Client: My target is the mannose-specific IIAB component of the PTS system from Ligilactobacillus salivarius, possibly just one domain of it.

Target sequence: MFGILVATHGNFAEGIKDSVDMILGEQSQFETMGLKRGQLAEDFGNVIHEKAEELLDKSENKELFILTDLFSATPYNQSVLVAHKLLENKEAKSIKIVTGVNLPLLIEVINGRMLGKDFEDIKNDTISAGENGIIEFFDMLKSKGINR

Starting 72-residue minibinder: SSLSERERRREKEKAVRAASAEAGSVAQQFKRAYQKVKAGGGSDSEQKENERLGKKYIKAIEKLNKASRALQ

The predicted pose of the binder on its target:
């Protein structure tokens, strides 16, 4: 079973985990961390590294799924550095880093893990779920070409 | 604290801002290069450029960490 690590600005990671726990129940091998005001990026990266190692120690396949908020921001950048180190040192066999975490995306990661899906397939499915879970209601009412 | 110390701190702050801007710029270049590989099936030269930018991005993040440490 692969580890799940959610790293975001502020309390978002804790909040989205709370929502997941409400919908799916408590999840094992699932860690969260939020970048605090005034925290150094490298210090946040050290926390990511520690939690990633703990998750990898529990993962038989040495697989880790990292989810972040903004592309190219501190949680993402530090996750990239940590993943690079862990793959170079062969502490991890495979790591996924996906930005723009939302509930549809995260639920798909957890469900795919629970069903024992292939790790690469889960990555693709979660990106699709996250994108497809964002719908503007009135666009659906006005969609062209739906009816033949 | 002397004027000289305040000047050194301003230069360190400037270095952090420059490193941050560079990391952001490289991230966008890397993202665009990846999108070309994904869309086009990736020629050898496209994949080599993508790998080069990935390495450049990692170095840009490391440089930003170093500049931030020096400011502390």
């Amino acid at each position: 079973m692969f580890g799940i690590l959610v790293a975001t600005h502020g309390n978002f990671a804790e909040g989205i985990k709370d929502s997941v726990d409400m919908i799916l129940g408590e999840q094992s091998q699932f860690e969260t961390m939020g970048l605090k005001r005034g925290q150094l990026a490298e210090d946040f990266g050290n926390v990511i590294h520690e939690k990633a190692e703990e998750l990898l120690d529990k993962s038989e396949n040495k697989e880790l799924f990292i989810l972040t908020d903004l592309f190219s921001a501190t949680p993402y950048n530090q996750s990239v550095l940590v993943a690079h180190k862990l793959l170079e040192n062969k502490e991890a066999k495979s790591i996924k880093i996906v930005t723009g975490v939302n509930l549809p995306l995260l639920i798909e990661v957890i469900n795919g893990r629970m069903l024992g899906k292939d790790f690469e397939d889960i990555k693709n499915d979660t990106i699709s779920a996250g994108e497809n879970g964002i719908i503007e209601f009135f666009d659906m009412l006005k969609s062209k070409g739906i009816n033949r | 604290s002397s004027l000289s110390e305040r000047e050194r701190r301003r230069e360190k702050e400037k270095a952090v801002r420059a490193a941050s801007a560079e990391a952001g710029s490289v991230a966008q270049q890397f993202k665009r290069a990846y999108q070309k590989v994904k869309a086009g099936g990736g020629s050898d030269s496209e994949q080599k450029e993508n790998e080069r930018l990935g390495k450049k991005y990692i170095k840009a993040i490391e440089k930003l960490n170093k500049a931030s440490r020096a400011l502390q």

Where does the binder sit?

Consultant: Every structure and binding effect here is a computed prediction, not a measurement. Binder helix 1 rests against F71 in a target loop. Helix 2 runs along the target's helical Y76, N77, Q78, V80, L81 and H84, and the binder's far end reaches target L40 and E42.

Client: Take each variant against the baseline, the best design so far. In helix 2, G54 has no steady contact, I58 meets target H84, and I61 sits against target N77, V80 and L81. Might G54A+I58F+I61L be expected to bind more poorly?

Consultant: Yes, poorer binding is expected. L61 keeps the same partners and F58 adds target V80, but the pose shifts: binder Q28 reaches target F71, while binder Y57 leaves target Y76. The new shapes may seat the helix differently, though no single mutation can be blamed.

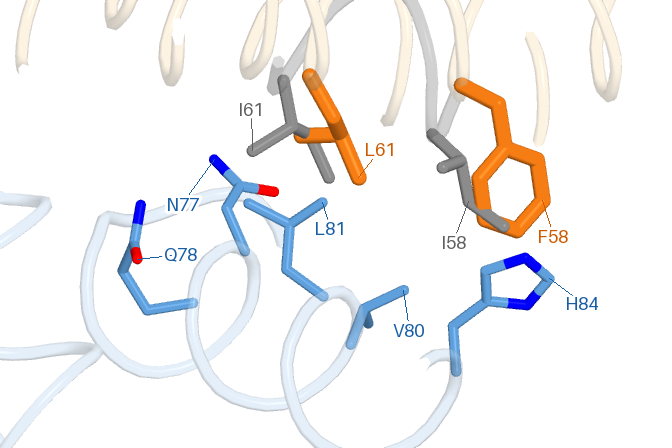
I61L and I58F near target N77, Q78, V80, L81 and H84, with old side chains gray, new ones orange and target residues blue. Each close-up shows one of several predicted models, with close polar atoms joined by dashes; the text goes by what most predictions agree on, which may be fewer bonds.

Client: S4 in helix 1 and S45 and S68 in helix 2 lack steady contacts. Is S4M+S45A+S68E a gain, a loss or neutral?

Consultant: A predicted gain, making it the baseline. E68 brushes target L40 and A41, and binder R69 adds a salt bridge to target D43. S68E is the plausible contributor, but its effect is not isolated.

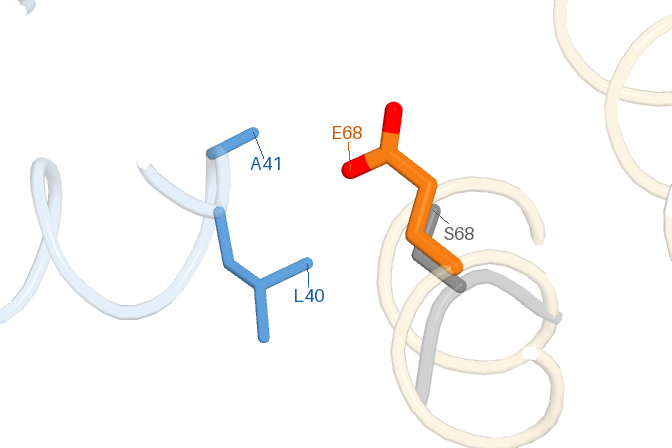
S68E beside target L40 and A41.

Client: A23 and G24 in helix 1 and E46 in helix 2 also lack steady contacts. What's the likely effect of A23V+G24N+E46D?

Consultant: Likely no real change, so the baseline stays. V23 grazes target S72 and N77, N24 hydrogen-bonds to target S72, and D46 remains free. These contacts may be too peripheral to matter.

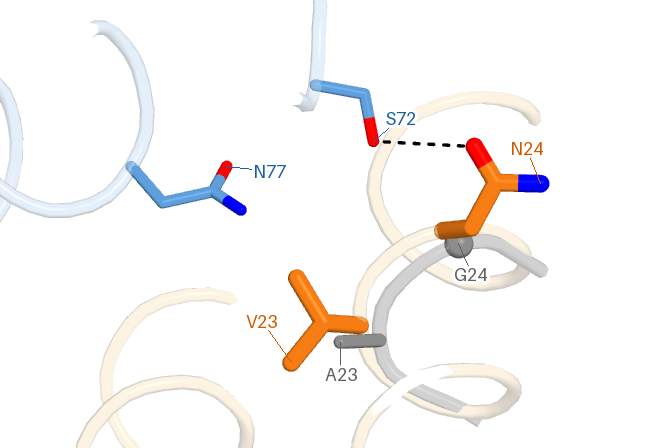
A23V and G24N near target S72 and N77.

Client: E62 in helix 2 leans on target L81. Does E62K impair binding?

Consultant: No, predicted binding is left intact. Lysine keeps that contact, suggesting that it depends on the side chain's hydrocarbon stem more than its charge.

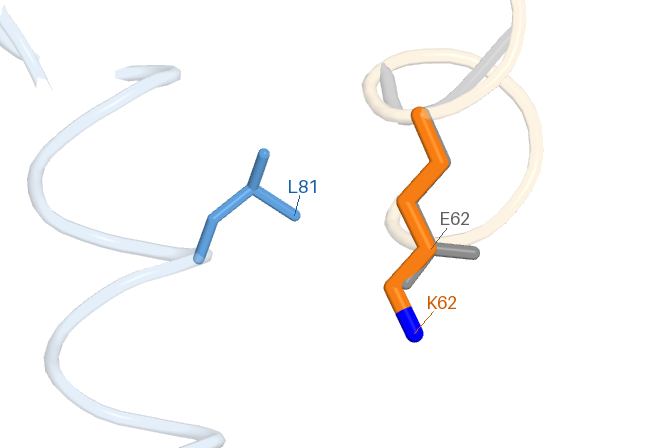
E62K beside target L81.

Client: Q28 in helix 1 skims target F71 and S72, I58 meets target H84, and I61 covers target N77, V80 and L81. Does Q28N+I58N+I61R make the association less stable?

Consultant: Yes, it is predicted to be far less stable. No reliable pose emerges, so new contacts cannot be read. Replacing both isoleucines with polar or charged residues plausibly spoils the hydrophobic packing.

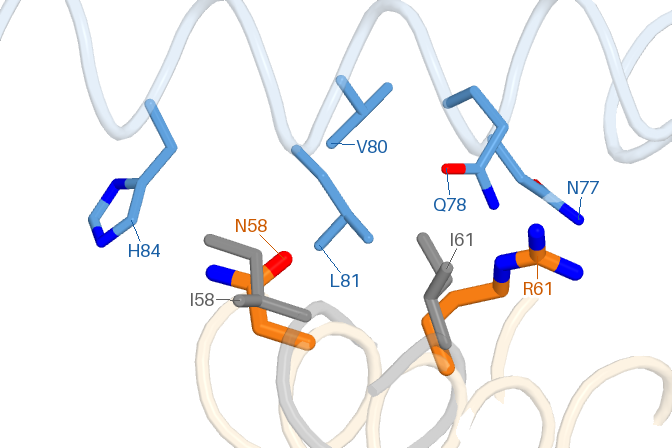
I61R and I58N laid onto the baseline's pose, near target N77, Q78, V80, L81 and H84.

Client: L64 in helix 2 has no consistent partner. Might L64F bind more poorly?

Consultant: No, it is expected to bind better and becomes the baseline. F64 rests on target A41, and binder E68 settles against target L40. The larger ring probably spans a gap that leucine leaves beside the small alanine.

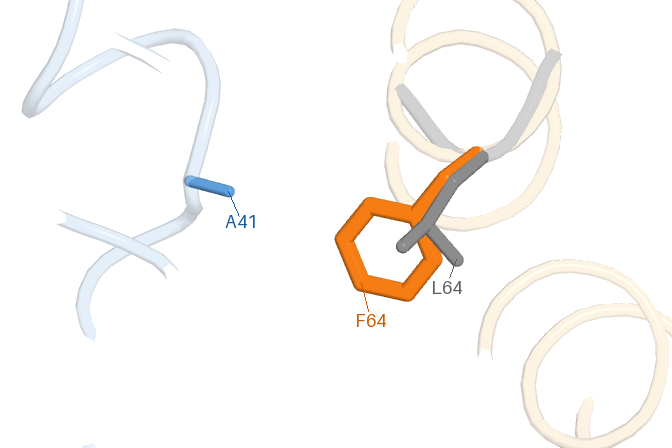
L64F beside target A41.

Client: Binder G24 still has no steady contact. How would you label G24N alone: gain, loss or neutral?

Consultant: Neutral, by prediction. The hydrogen bond to target S72 appears again, but may only replace bonds to water.

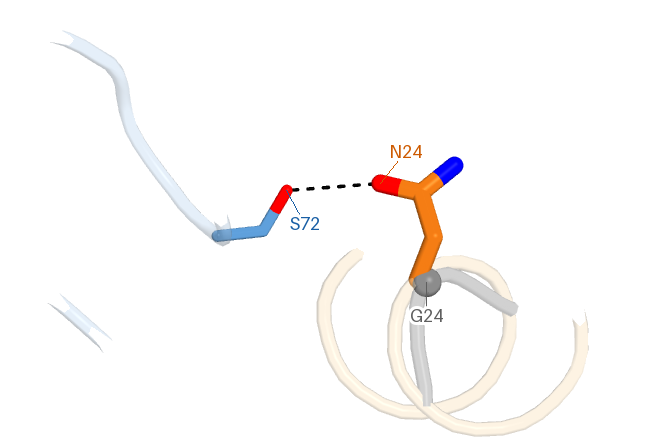
G24N beside target S72.

Client: E5, early in helix 1, makes no lasting contact. What's the likely effect of E5T?

Consultant: Likely no real change. Threonine does not engage the target either.

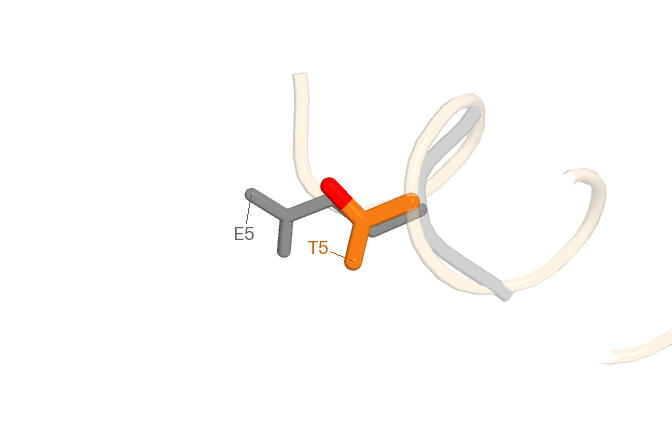
E5T, with no target residue close enough to draw.

Client: Binder I61 touches target N77, V80 and L81, and E62 shares that leucine. Binder N65 meets target E42 and hydrogen-bonds to target Q78. Does I61A+E62R+N65P impair binding?

Consultant: Yes, predicted binding is impaired. A61 and R62 touch only target L81, P65 keeps target E42 but loses the hydrogen bond, and binder Y57 leaves target Y76. Alanine probably underfills the patch, and proline may distort the helix.

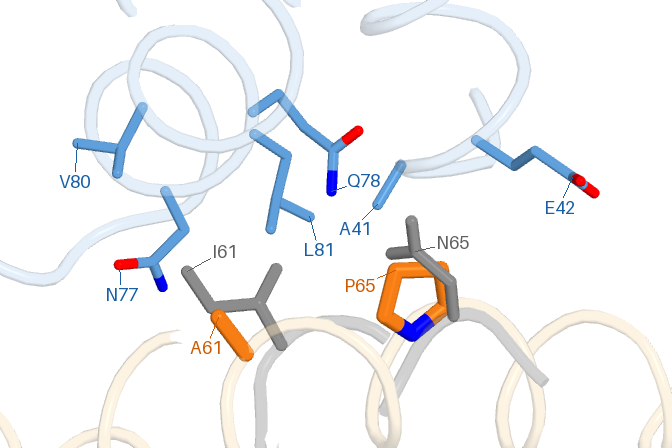
N65P and I61A near target A41, E42, N77, Q78, V80 and L81.

Client: K63 in helix 2 has no steady partner. Does K63D make the association less stable?

Consultant: No, modelled stability is about the same. Aspartate also stays off the target, which probably explains why reversing the charge is tolerated.

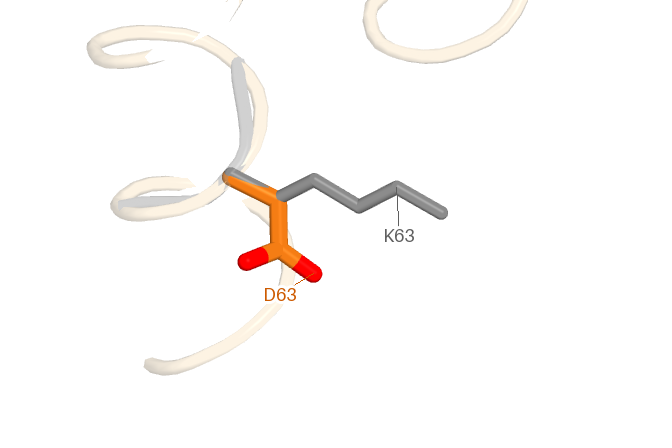
K63D, with no target residue near enough to show.

Client: Binder F64 rests on target A41, N65 engages target E42 and Q78, and E68 touches target L40 while hydrogen-bonding to the backbone of target A41. Might F64W+N65S+E68M bind more poorly?

Consultant: Yes, far poorer binding is expected. W64 retains target A41, but S65 only grazes target E42, Q78 and L81, and M68 disengages. Binder Y57 loses target V80, while binder R69 gains packing against target E42 but loses its bridge to target D43. The missing hydrogen bonds may matter: serine is shorter than asparagine, and methionine is a poor acceptor.

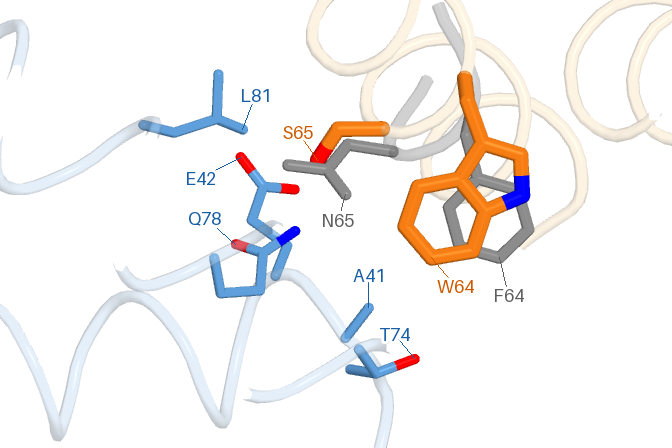
N65S and F64W near target A41, E42, T74, Q78 and L81.

Client: S2, A21 and A23 in helix 1 lack steady contacts. Is S2N+A21S+A23V a gain, a loss or neutral?

Consultant: Neutral in the predictions. Of the three, only V23 reaches the target, lightly, at N77. Binder Y57 also gains packing there, apparently to little effect.

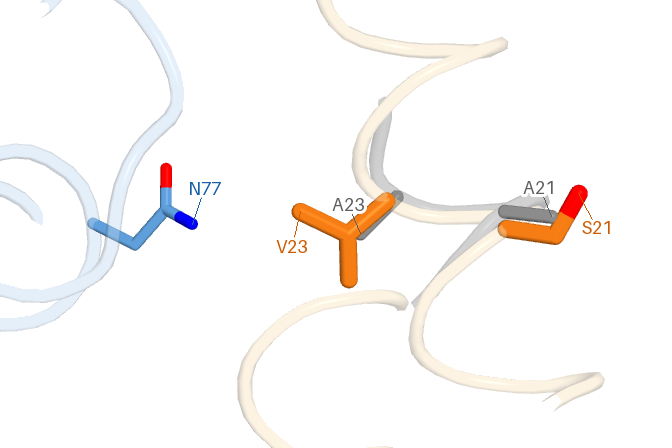
A23V and A21S with target N77.

Client: Binder I61 nestles against target N77, V80 and L81. What's the likely effect of I61N alone?

Consultant: A loss in binding is predicted. N61 hydrogen-bonds to target N77 and still touches target L81, but gives up target V80. Binder E62 loses target L81, while binder E68 adds packing against target A41 and a hydrogen bond to the backbone of target E42. The new polar bonds apparently cannot replace isoleucine's hydrophobic fit.

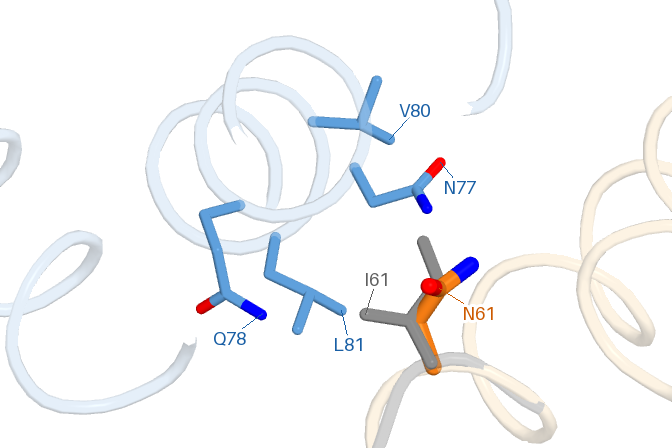
I61N among target N77, Q78, V80 and L81.

Client: Binder E62 meets target L81, F64 meets target A41, and E68 holds target L40 and the A41 backbone. Does E62K+F64Y+E68D impair binding?

Consultant: Yes, computed binding is impaired. K62 and Y64 keep their partners, and D68 keeps the hydrogen bond but loses target L40. Since E62K alone looks neutral on an earlier baseline, the shorter aspartate or the tyrosine hydroxyl is the likelier cause.

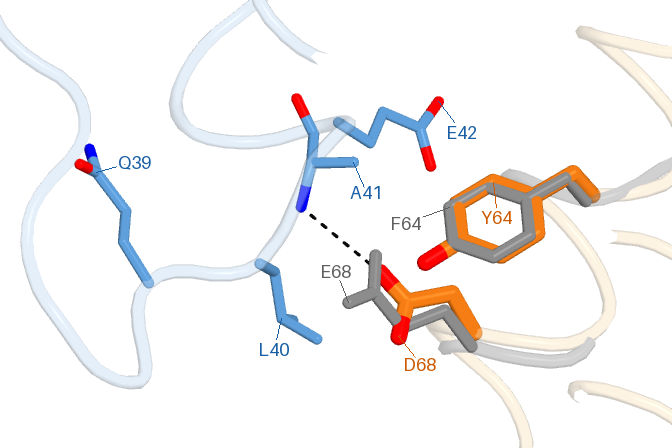
E68D and F64Y near target Q39, L40, A41 and E42.

Client: A27 and K31 in helix 1 lie against target F71, and E68 engages target L40 and A41. Does A27R+K31R+E68D make the association less stable?

Consultant: Yes, far less stable, by prediction. Both arginines touch target F71, and R27 adds target S72. However, D68 only skims target L40 and A41, binder F64 loses target A41, and binder Y57 loses target V80. Extra bulk on helix 1 may pry helix 2 away, compounding aspartate's shorter reach.

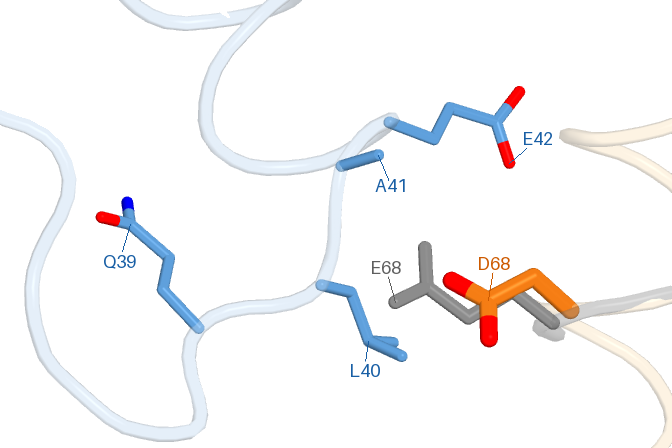
E68D near target Q39, L40, A41 and E42.

Client: Binder G54 has no steady contact. Might G54A alone bind more poorly?

Consultant: No, similar binding is expected. Alanine makes no steady contact either, which points to I58F, I61L or both as the trouble in the first variant.

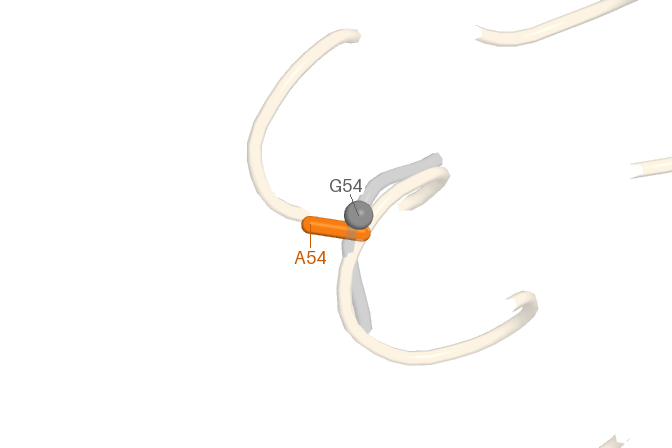
G54A, with no target residue close enough to appear.

Client: Binder K31 touches target F71, Y57 lies against target Y76 and V80 and hydrogen-bonds to target N77, and N65 engages target E42 and Q78. Is K31F+Y57L+N65H a gain, a loss or neutral?

Consultant: A large predicted loss. The pose is too uncertain for contacts to explain it. Leucine lacks tyrosine's ring and hydroxyl, and histidine may not reproduce asparagine's hydrogen bond, but the three mutations cannot be separated.

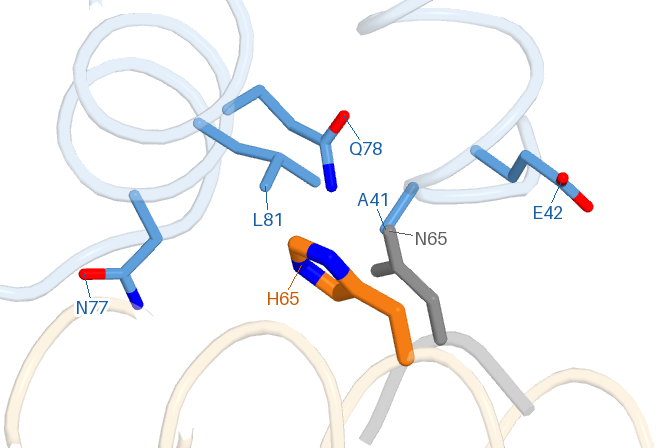
N65H with target A41, E42, N77, Q78 and L81.

Client: Which design comes out best overall?

Consultant: The one carrying S4M+S45A+L64F+S68E. It is predicted to bind far better than the start, with a confidently modelled interface.

Its sequence: SSLMERERRREKEKAVRAASAEAGSVAQQFKRAYQKVKAGGGSDAEQKENERLGKKYIKAIEKFNKAERALQ

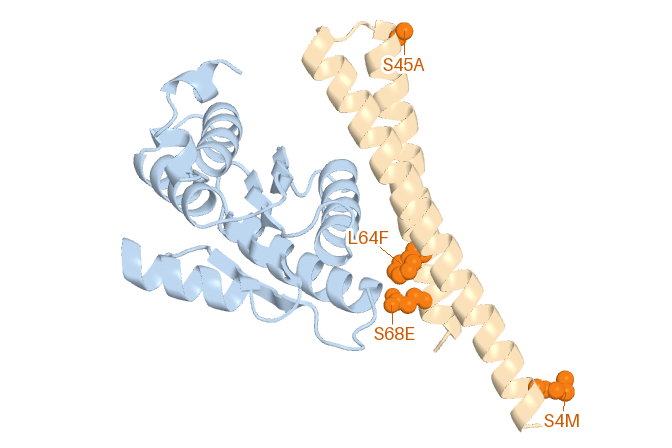
The whole final complex, with the target pale blue, the binder pale orange and side chains that differ from the start as orange spheres.

Client: So what does this target want from a binder?

Consultant: The predictions favor an interface carried by helix 2. They prefer hydrophobic isoleucine at binder position 61, against target N77, V80 and L81, and phenylalanine over leucine at 64, against target A41. Single mutations support both choices.

Combined mutations suggest, less directly, keeping aromatic Y57 for target Y76, N77 and V80, hydrophobic I58 for target L81 and H84, and the N65 amide for target Q78. They also favor glutamate at 68, long enough to reach both target L40 and the A41 backbone. Binder R69, never varied, supplies a positive charge for target E42 and D43, and joins binder Q72 against target L40. On helix 1, A27 and K31 cover target F71.

The predictions argue against polar residues at 61, and against combinations that reshape the two isoleucines, remove the hydrogen bonds at 57, 65 or 68, or shorten 68, especially alongside arginines at 27 and 31. Charge reversal at 62 or 63 is tolerated, while extra contacts from 23 and 24 bring no expected benefit.